Researcher: The target is an RNA pseudouridylate synthase from Actinomycetes, possibly a single domain of it; enzymes of this family convert uridine in RNA to pseudouridine. The binder is a 90-residue minibinder.
Target sequence: MLLFTTRRAVRGAYQTLFARGLVRKTYLARAAVKRDLVLPQVVCSRIIKLRGRLQAVEEPGEPNAETLVELVSADGLYRLTPRTGRTHQLRVHMASLGLPIHGDPLYPSVIDVAADDFTRPLQLLAYSLEFDDPFSGQRRRFCSGRSLT
Starting design: GKDDIIVVDVDFSYMTEEEAIEKLKEILKDVLKKIGDEEAAANVDKEFRERVEREIERRRKNRNEDPNEFYQEILKDPSSPDILPFPLGN

Structure prediction before any mutation:
């Protein structure tokens, strides 16, 4: 989903809303079924992305990334609710569970990095946005009409 | 308030570059019409397309991106209308 501001005067308030983690986001992902995995669970880890590297990686230390992972269909449809916004966080966290997102060219390992070829796209869908309007205080919720197949 | 934002639900998966460029143009025209700037909407033209093509070429070095992230980031160009896309996957 894309969000546009209609006036320059309001842009900063909405940018701050996202930067401060005041937007609840949910995603849908397709991955394999893993029968020995207990869900729902919260995945916490420390994720870093070094300049010049394609992948973000997990390292030991104080967690800076948190994702709620839920199975929503027995055929491998997952709902992902990130509390943080680290680089490739959802892709890294799903791969760390042994559930790499279908169509992911970077996780768990890099394949064909020359790709402006989107014929097999990442099966990750921005499903919903929810936040309190920074001016009116009204709760706003937007849901995608799209689905993963 | 309600008049401060527009949300567009779009999927760039399985699109060719040409299809994605046309979709970006459609989105911008539709947003400008909803803002009430019909003149700007009618003037989305070759200059927008040439600009988008240059940005795509600059970004092509950012290999293995999600197509939704790849094309949505183009609308963050500072010379576009006040656009605030929030791509997913970070």
């Amino acid at each position: 989903m894309l969000l546009f501001t209609t006036r320059r005067a309001v842009r900063g308030a909405y940018q701050t809303l996202f930067a401060r983690g005041l937007v609840r986001k949910t995603y849908l992902a397709r991955a394999a079924v893993k029968r020995d995995l207990v869900l729902p669970q919260v995945v916490c880890s420390r994720i870093i992305k070094l300049r010049g590297r394609l992948q973000a990686v997990e390292e030991p230390g104080e967690p800076n990334a948190e994702t709620l992972v839920e199975l929503v269909s027995a055929d491998g449809l997952y709902r992902l609710t990130p509390r943080t916004g680290r680089t490739h966080q959802l892709r890294v966290h799903m791969a760390s569970l042994g559930l790499p997102i279908h169509g992911d060219p970077l996780y768990p390992s890099v394949i064909d990095v020359a790709a402006d070829d989107f014929t097999r796209p990442l099966q990750l869908l921005a499903y919903s946005l929810e936040f309190d309007d920074p001016f009116s205080g009204q709760r706003r919720r937007f849901c995608s009409g799209r689905s993963l197949t | 308030g309600k008049d401060d934002i527009i949300v567009v639900d779009v999927d760039f998966s399985y699109m060719t570059e040409e299809e994605a460029i046309e979709k970006l143009k459609e989105i911008l025209k539709d947003v400008l019409k909803k803002i009430g700037d019909e003149e700007a909407a009618a003037n989305v033209d070759k200059e927008f397309r040439e600009r988008v093509e240059r940005e795509i070429e600059r970004r092509r070095k950012n290999r293995n991106e999600d197509p939704n992230e790849f094309y949505q980031e183009i609308l963050k160009d500072p010379s576009s209308p006040d656009i605030l896309p929030f791509p997913l996957g970070n």
Where does the binder sit?

Modeller: Mainly along the target's first strand, Leu2 to Thr5. Both binder strands pair with it through backbone hydrogen bonds: Ile6 and Val8 from the first, Leu84 from the second. Binder helix residues Ile27 and Val31 lie against target Phe4. At the edge, binder Asp9 and Asp11 form salt bridges with target Arg146. These poses and binding effects are all calculated, not measured, and only experiments can confirm them.

Researcher: Position 85 is in the binder's second strand, where the proline only grazes target Leu2 and Leu3. What does proline 85 to alanine do?

Modeller: It is predicted to improve binding by a large margin, so this variant becomes the template. Ala85 now rests against target Phe4. Nearby, binder Leu75 reaches Leu2, and the backbone of binder Asp82 pairs with that of Arg7. Asp4 loses its contact with Tyr14, and Asp9 its contact with Met1. A likely reason is that alanine suits a strand better than proline, which has a rigid ring and no backbone N–H.

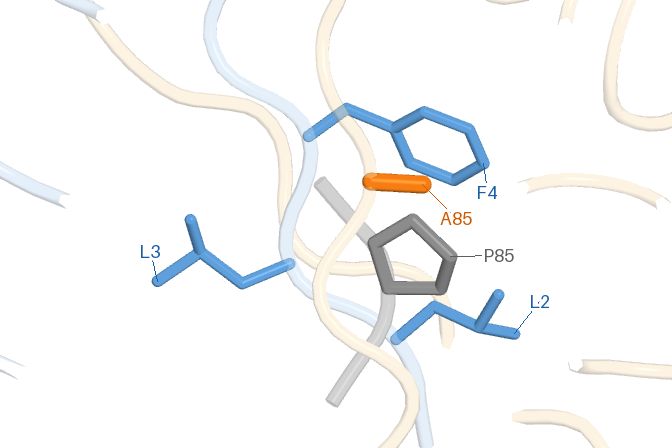
Proline 85 to alanine, with the old side chain in gray, the new one in orange and target residues Leu2, Leu3 and Phe4 in blue. Here and below, any dashes link polar atoms that lie close in one sampled model; only those that persist from model to model count as bonds in the text.

Researcher: Next come three replacements together: isoleucine 5 to valine in the first strand, arginine 63 to lysine in a loop, and leucine 84 to glutamate in the second strand.

Modeller: Together they make a better predicted binder, and the template now carries all three. Val5 keeps target Leu3 and Tyr14 but gives up Phe131, Arg140 and Phe142. Lys63 loses the salt bridge that Arg63 makes with target Asp112. Glu84 keeps its backbone bonds to Thr5 and adds a salt bridge to Arg11 and a hydrogen bond to Gln15. Opposite charges make that new contact sensible, but the variant can't show which replacement brings the gain.

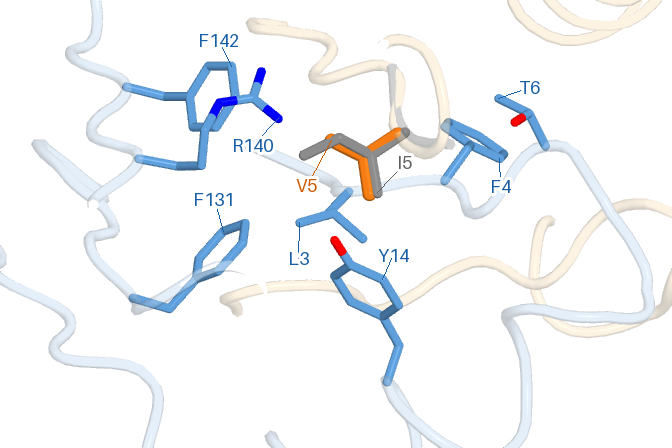
Isoleucine 5 to valine, with target residues Leu3, Phe4, Thr6, Tyr14, Phe131, Arg140 and Phe142.

Researcher: Now valine 7 to threonine in the first strand, tyrosine 14 to threonine in a loop, and isoleucine 83 to methionine, just before the second strand.

Modeller: The set is predicted to be harmless, with affinity about level, and the template stays. Thr7 holds on to target Phe142 but loses Met1 and Leu3. Thr14 no longer rests against Pro121. In return, Met83 reaches Phe4, and binder Asp3 forms a salt bridge with Arg140. Gains and losses may simply cancel.

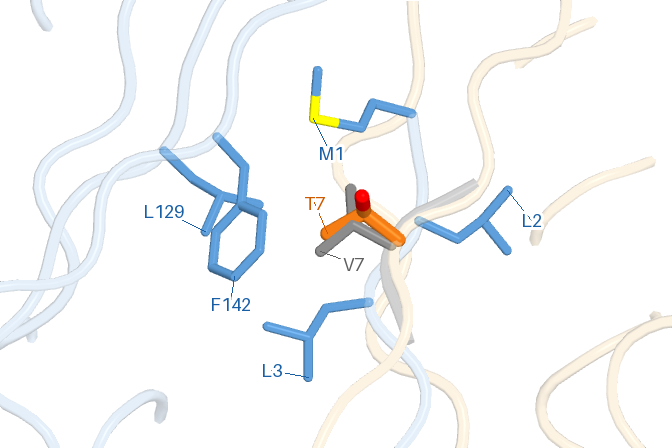
Valine 7 to threonine, with target residues Met1, Leu2, Leu3, Leu129 and Phe142.

Researcher: What about aspartate 4 to asparagine, asparagine 62 to valine and glutamate 84 to arginine? Asp4 bridges to target Arg7, though it also lies near the like-charged Asp133.

Modeller: Predicted affinity is essentially unchanged, so the template stands. Asn4 keeps both backbone bonds to target Thr6 and replaces the salt bridge to Arg7 with a hydrogen bond. Val62 only grazes Leu54, as Asn62 does. Arg84 loses the salt bridge to Arg11 and the bond to Gln15 but keeps its backbone pairing with Thr5. That retained pairing may be what steadies the variant.

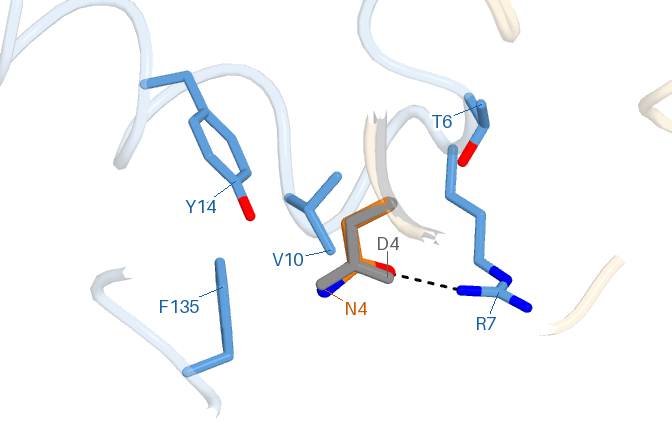
Aspartate 4 to asparagine, with target residues Thr6, Arg7, Val10, Tyr14 and Phe135.

Researcher: The next variant combines isoleucine 6 to valine in the first strand with glutamate 69 to glycine and leucine 75 to methionine, both in the third helix.

Modeller: It is predicted to destabilize the complex severely, and the template is kept. Val6 still pairs with the backbone of target Phe4 but no longer touches Thr6. Gly69 loses a light contact with His88 and Arg91. Met75 stays on Phe4 but leaves Leu2. Glycine tends to loosen helices, which may contribute, but the three replacements can't be separated.

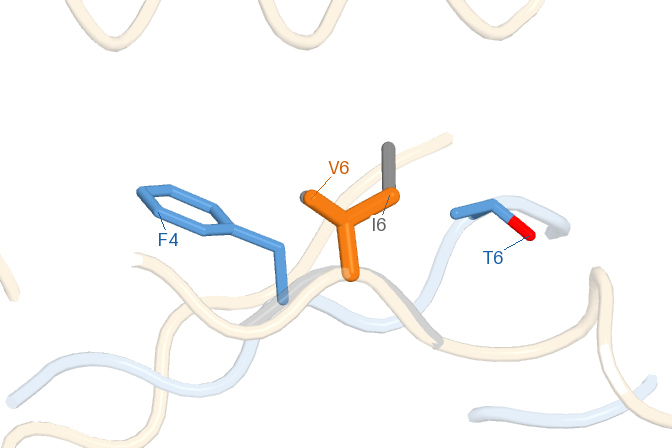
Isoleucine 6 to valine, with target residues Phe4 and Thr6.

Researcher: Pro81 sits in the loop before the second strand, against target Arg8, with a backbone hydrogen bond to Arg11. Does proline 81 to tyrosine change much?

Modeller: It is a poorer predicted binder, so the template remains. Tyr81 has a backbone bond to target Arg8 instead, and the neighbouring Asp82 takes over the one to Arg11. However, binder Leu75 loses both Leu2 and Phe4. The bulkier side chain may disturb that greasy contact.

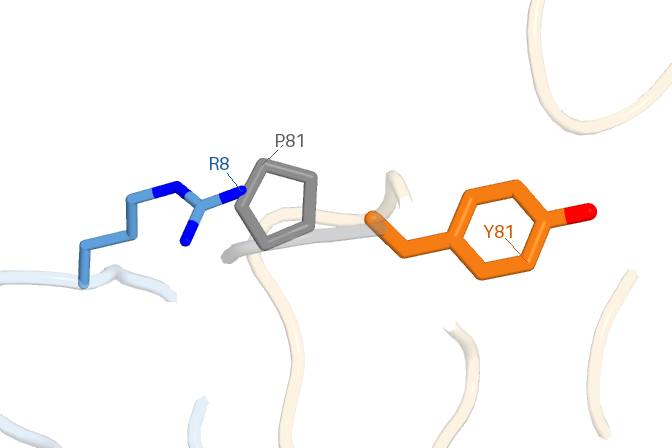
Proline 81 to tyrosine, with target residue Arg8.

Researcher: Asn90 is the binder's final residue, lightly touching the target around Tyr27 and His88. And asparagine 90 to tryptophan?

Modeller: This replacement is predicted to impair binding, and the template doesn't change. Yet Trp90 gains contacts, lying against target Tyr27, Leu124, Leu125 and Ala126. The visible cost is the backbone hydrogen bond from binder Leu88 to Tyr27. That may matter, but the contacts don't fully explain the result.

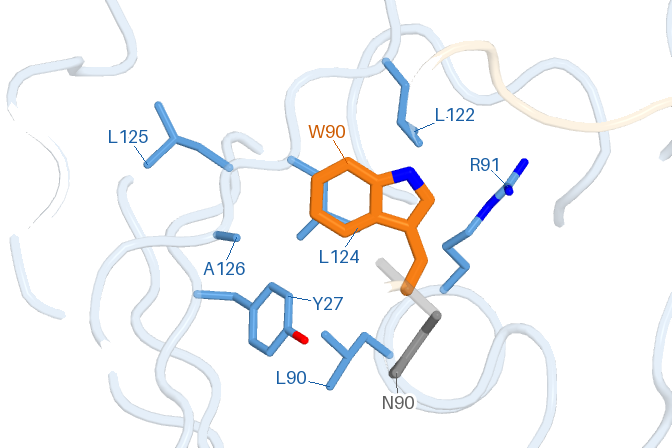
Asparagine 90 to tryptophan, with target residues Tyr27, Leu90, Arg91, Leu122, Leu124, Leu125 and Ala126.

Researcher: Phe86, in the second strand, fills a pocket lined by target Leu3, Thr5, Tyr14, Gln15 and Phe18. How does phenylalanine 86 to tyrosine fare?

Modeller: No real change in affinity is predicted, and the template holds. Tyr86 keeps the backbone pairing with Leu3 and most of the pocket, losing only Thr5. Its side chain also hydrogen-bonds to the backbone of target Gln15. Tyrosine is still a flat aromatic, and that new bond probably offsets the cost of burying a hydroxyl.

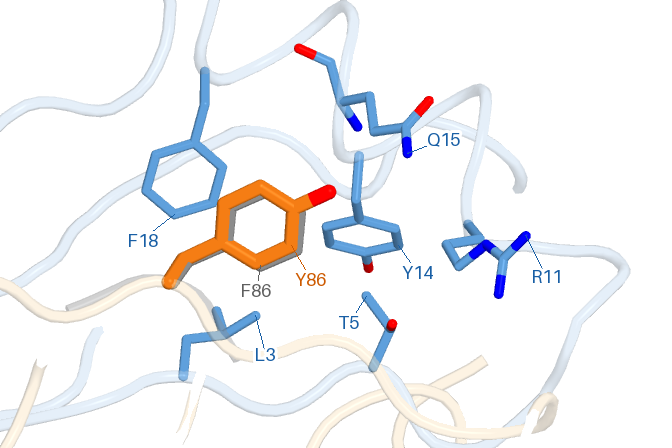
Phenylalanine 86 to tyrosine, with target residues Leu3, Thr5, Arg11, Tyr14, Gln15 and Phe18.

Researcher: Position 4 again, in a set: aspartate 4 to proline, glutamate 69 to aspartate and aspartate 82 to glycine.

Modeller: The combination is predicted to be harmful, so the template is retained. Pro4 keeps the backbone bonds to target Thr6 but has no side-chain link to Arg7. Asp69 only grazes His88, and Gly82 still pairs with the backbone of Arg7. Losing the polar partner for Arg7 is a plausible cause, since Asn4 keeps one in a variant that holds level. Both results come from sets, though, so this remains tentative.

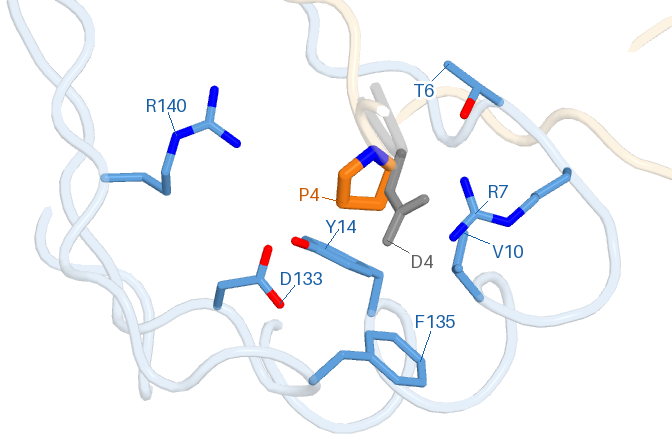
Aspartate 4 to proline, with target residues Thr6, Arg7, Val10, Tyr14, Asp133, Phe135 and Arg140.

Researcher: Asn64 lies in a loop, against target Leu106. What follows from asparagine 64 to serine?

Modeller: Predicted affinity is lower, and the template stays in place. Ser64 makes no steady contact with the target, so the touch on Leu106 is gone. The shorter side chain probably can't reach it. No other contact changes.

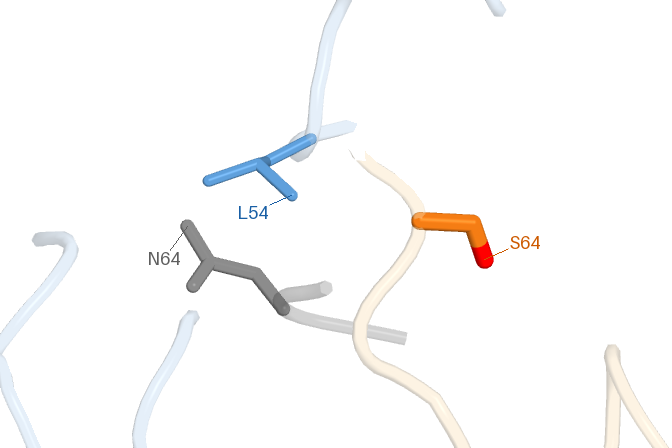
Asparagine 64 to serine, with the old binder laid onto the new pose and target residue Leu54 shown.

Researcher: Near the binder's C-terminus, Gly89 brushes target Tyr27. Does glycine 89 to valine matter?

Modeller: It is predicted to be neither helpful nor harmful, and the template is unchanged. Val89 still only brushes Tyr27. Around it, the side chain of binder Asn90 gains hydrogen bonds to the backbone of Gln89 and Leu90, while binder Leu88 leaves Ala126. The added bulk seems to find little to hold.

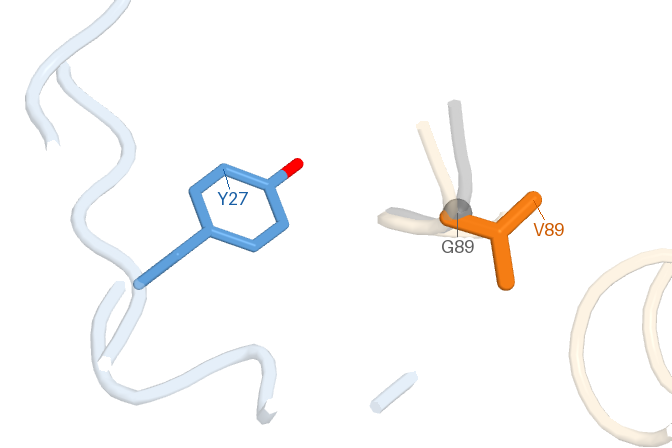
Glycine 89 to valine, with target residue Tyr27.

Researcher: Back to position 83, where the isoleucine lightly touches target Thr5. What about isoleucine 83 to glutamate on its own?

Modeller: It is a far poorer predicted binder, and the template is kept. Glu83 touches nothing on the target steadily. The neighbours suffer too: Glu84 loses both backbone bonds to Thr5, and Pro81 loses its backbone bond to Arg11. A charge probably fits badly where a greasy side chain sits, and the strand pairing beside it goes as well.

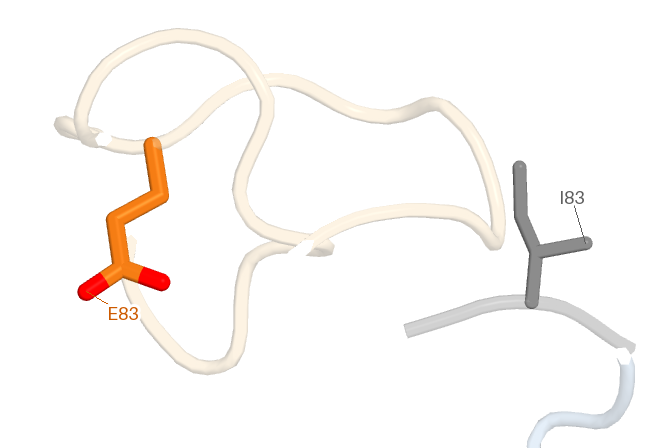
Isoleucine 83 to glutamate, with the old binder laid onto the new pose and no target residue close enough to be drawn.

Researcher: Another set: aspartate 11 to glutamine in a loop, glutamine 72 to methionine in the third helix, and glutamate 84 to leucine.

Modeller: The three are predicted to leave binding about where it is, so the template stands. Gln11 trades the salt bridge with target Arg146 for a side-chain bond to the backbone of Leu124, and still touches Arg146. Met72 loses Leu2. Leu84 gives up its polar links to Arg11 and Gln15 but stays against both. New contacts by binder Val10 and Ile27 on Leu2 may make up for the losses.

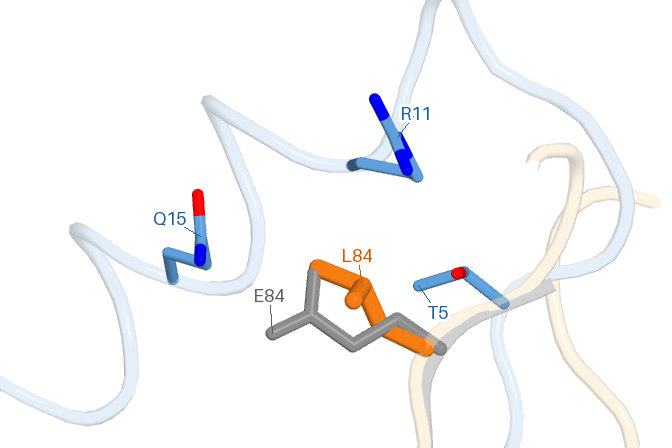
Glutamate 84 to leucine, from the set with glutamine 11 and methionine 72, with target residues Thr5, Arg11 and Gln15.

Researcher: And valine 31 to leucine in the first helix, aspartate 37 to threonine in a loop, and glutamate 84 to lysine?

Modeller: The set is predicted to impair binding, and the template remains. Leu31 stays on target Phe4, and position 37 has no steady contact either way. Lys84 keeps its backbone bonds to Thr5 but loses the salt bridge to Arg11 and the bond to Gln15. Lysine puts like charge beside Arg11, but so does arginine in a set that holds level, so charge alone doesn't explain this.

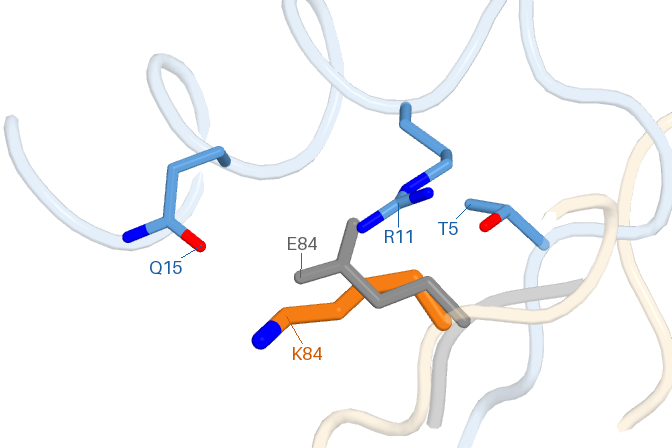
Glutamate 84 to lysine, with target residues Thr5, Arg11 and Gln15.

Researcher: What does glutamate 84 to leucine do when nothing else changes?

Modeller: Its predicted affinity is on a par with the template, which stays. The salt bridge to target Arg11 and the bond to Gln15 vanish, while the backbone bonds to Thr5 survive. Binder Val10 and Ile27 gain Leu2, though Asn64, Asp66 and Gln72 lose their contacts. Leucine's greasy contact probably compensates for the lost charge pairing, so Glu84 is not clearly the source of the earlier gain.

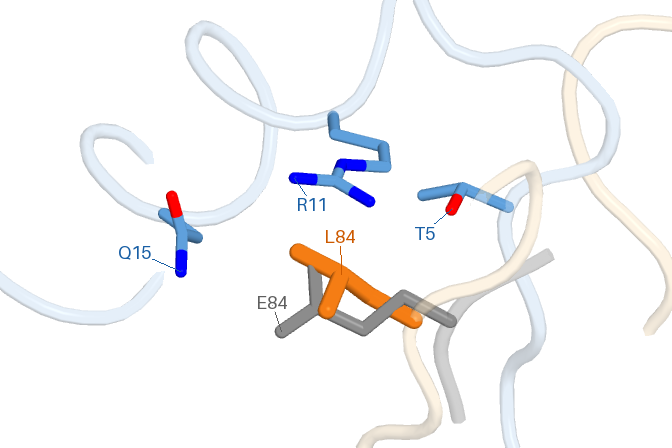
Glutamate 84 to leucine as a single replacement, with target residues Thr5, Arg11 and Gln15.

Researcher: Then isoleucine 83 to phenylalanine?

Modeller: This one is predicted to be harmless, with no clear gain, so the template is not replaced. Phe83 rests against target Phe4 and makes a backbone bond to Arg11. Meanwhile Glu84 loses its salt bridge to Arg11, and Phe86 leaves Thr5. The added aromatic contact may only balance those losses.

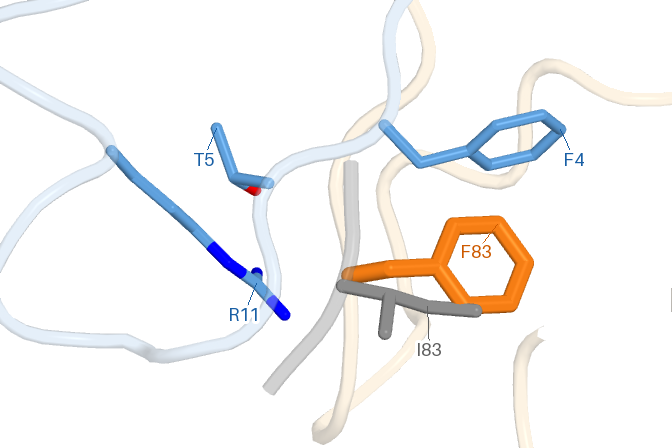
Isoleucine 83 to phenylalanine, with target residues Phe4, Thr5 and Arg11.

Researcher: Which design is the overall best?

Modeller: The template with valine 5, lysine 63, glutamate 84 and alanine 85, which is a far better predicted binder than the starting design.
Best design: GKDDVIVVDVDFSYMTEEEAIEKLKEILKDVLKKIGDEEAAANVDKEFRERVEREIERRRKNKNEDPNEFYQEILKDPSSPDIEAFPLGN

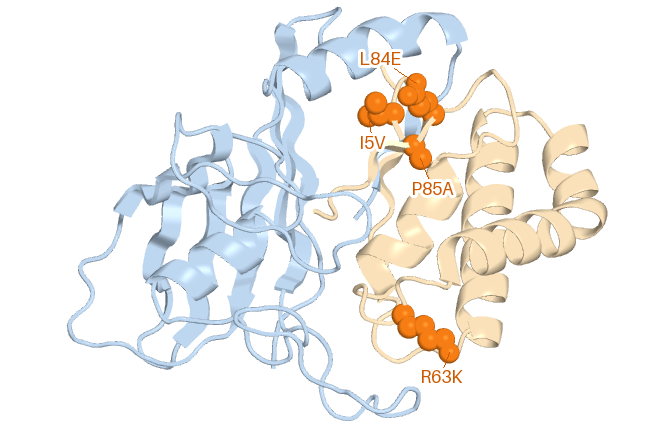
The whole complex, target pale blue and binder pale orange, with the side chains that differ from the starting design as orange spheres.

Researcher: So what does this target want from a binder?

Modeller: The predictions favor two binder strands paired with the target's first strand: Ile6 and Val8 on one side of the design, Glu84, Phe86 and Leu88 on the other. Greasy side chains should cover target Leu2, Leu3 and Phe4, as Val7, Leu75, Ile27 and Val31 do. Position 86 wants an aromatic, and tyrosine serves as well as phenylalanine.

Position 85 favors alanine over proline, the clearest single gain. Position 83 accepts isoleucine or phenylalanine, and apparently methionine, but not glutamate. Position 84 takes glutamate or leucine equally; arginine holds level and lysine does worse, each only tested in a set.

At the edges, acids suit the target's arginines: Asp4 faces Arg7, and Asp9 and Asp11 face Arg146. Asparagine at 4 and glutamine at 11 appear tolerable within their sets, while proline at 4 belongs to a poorer one.

The predictions also advise against tyrosine at 81, serine at 64 and tryptophan at 90, the last despite its extra contacts. The trio of valine 6, glycine 69 and methionine 75 is best avoided, though which member does the damage is unknown.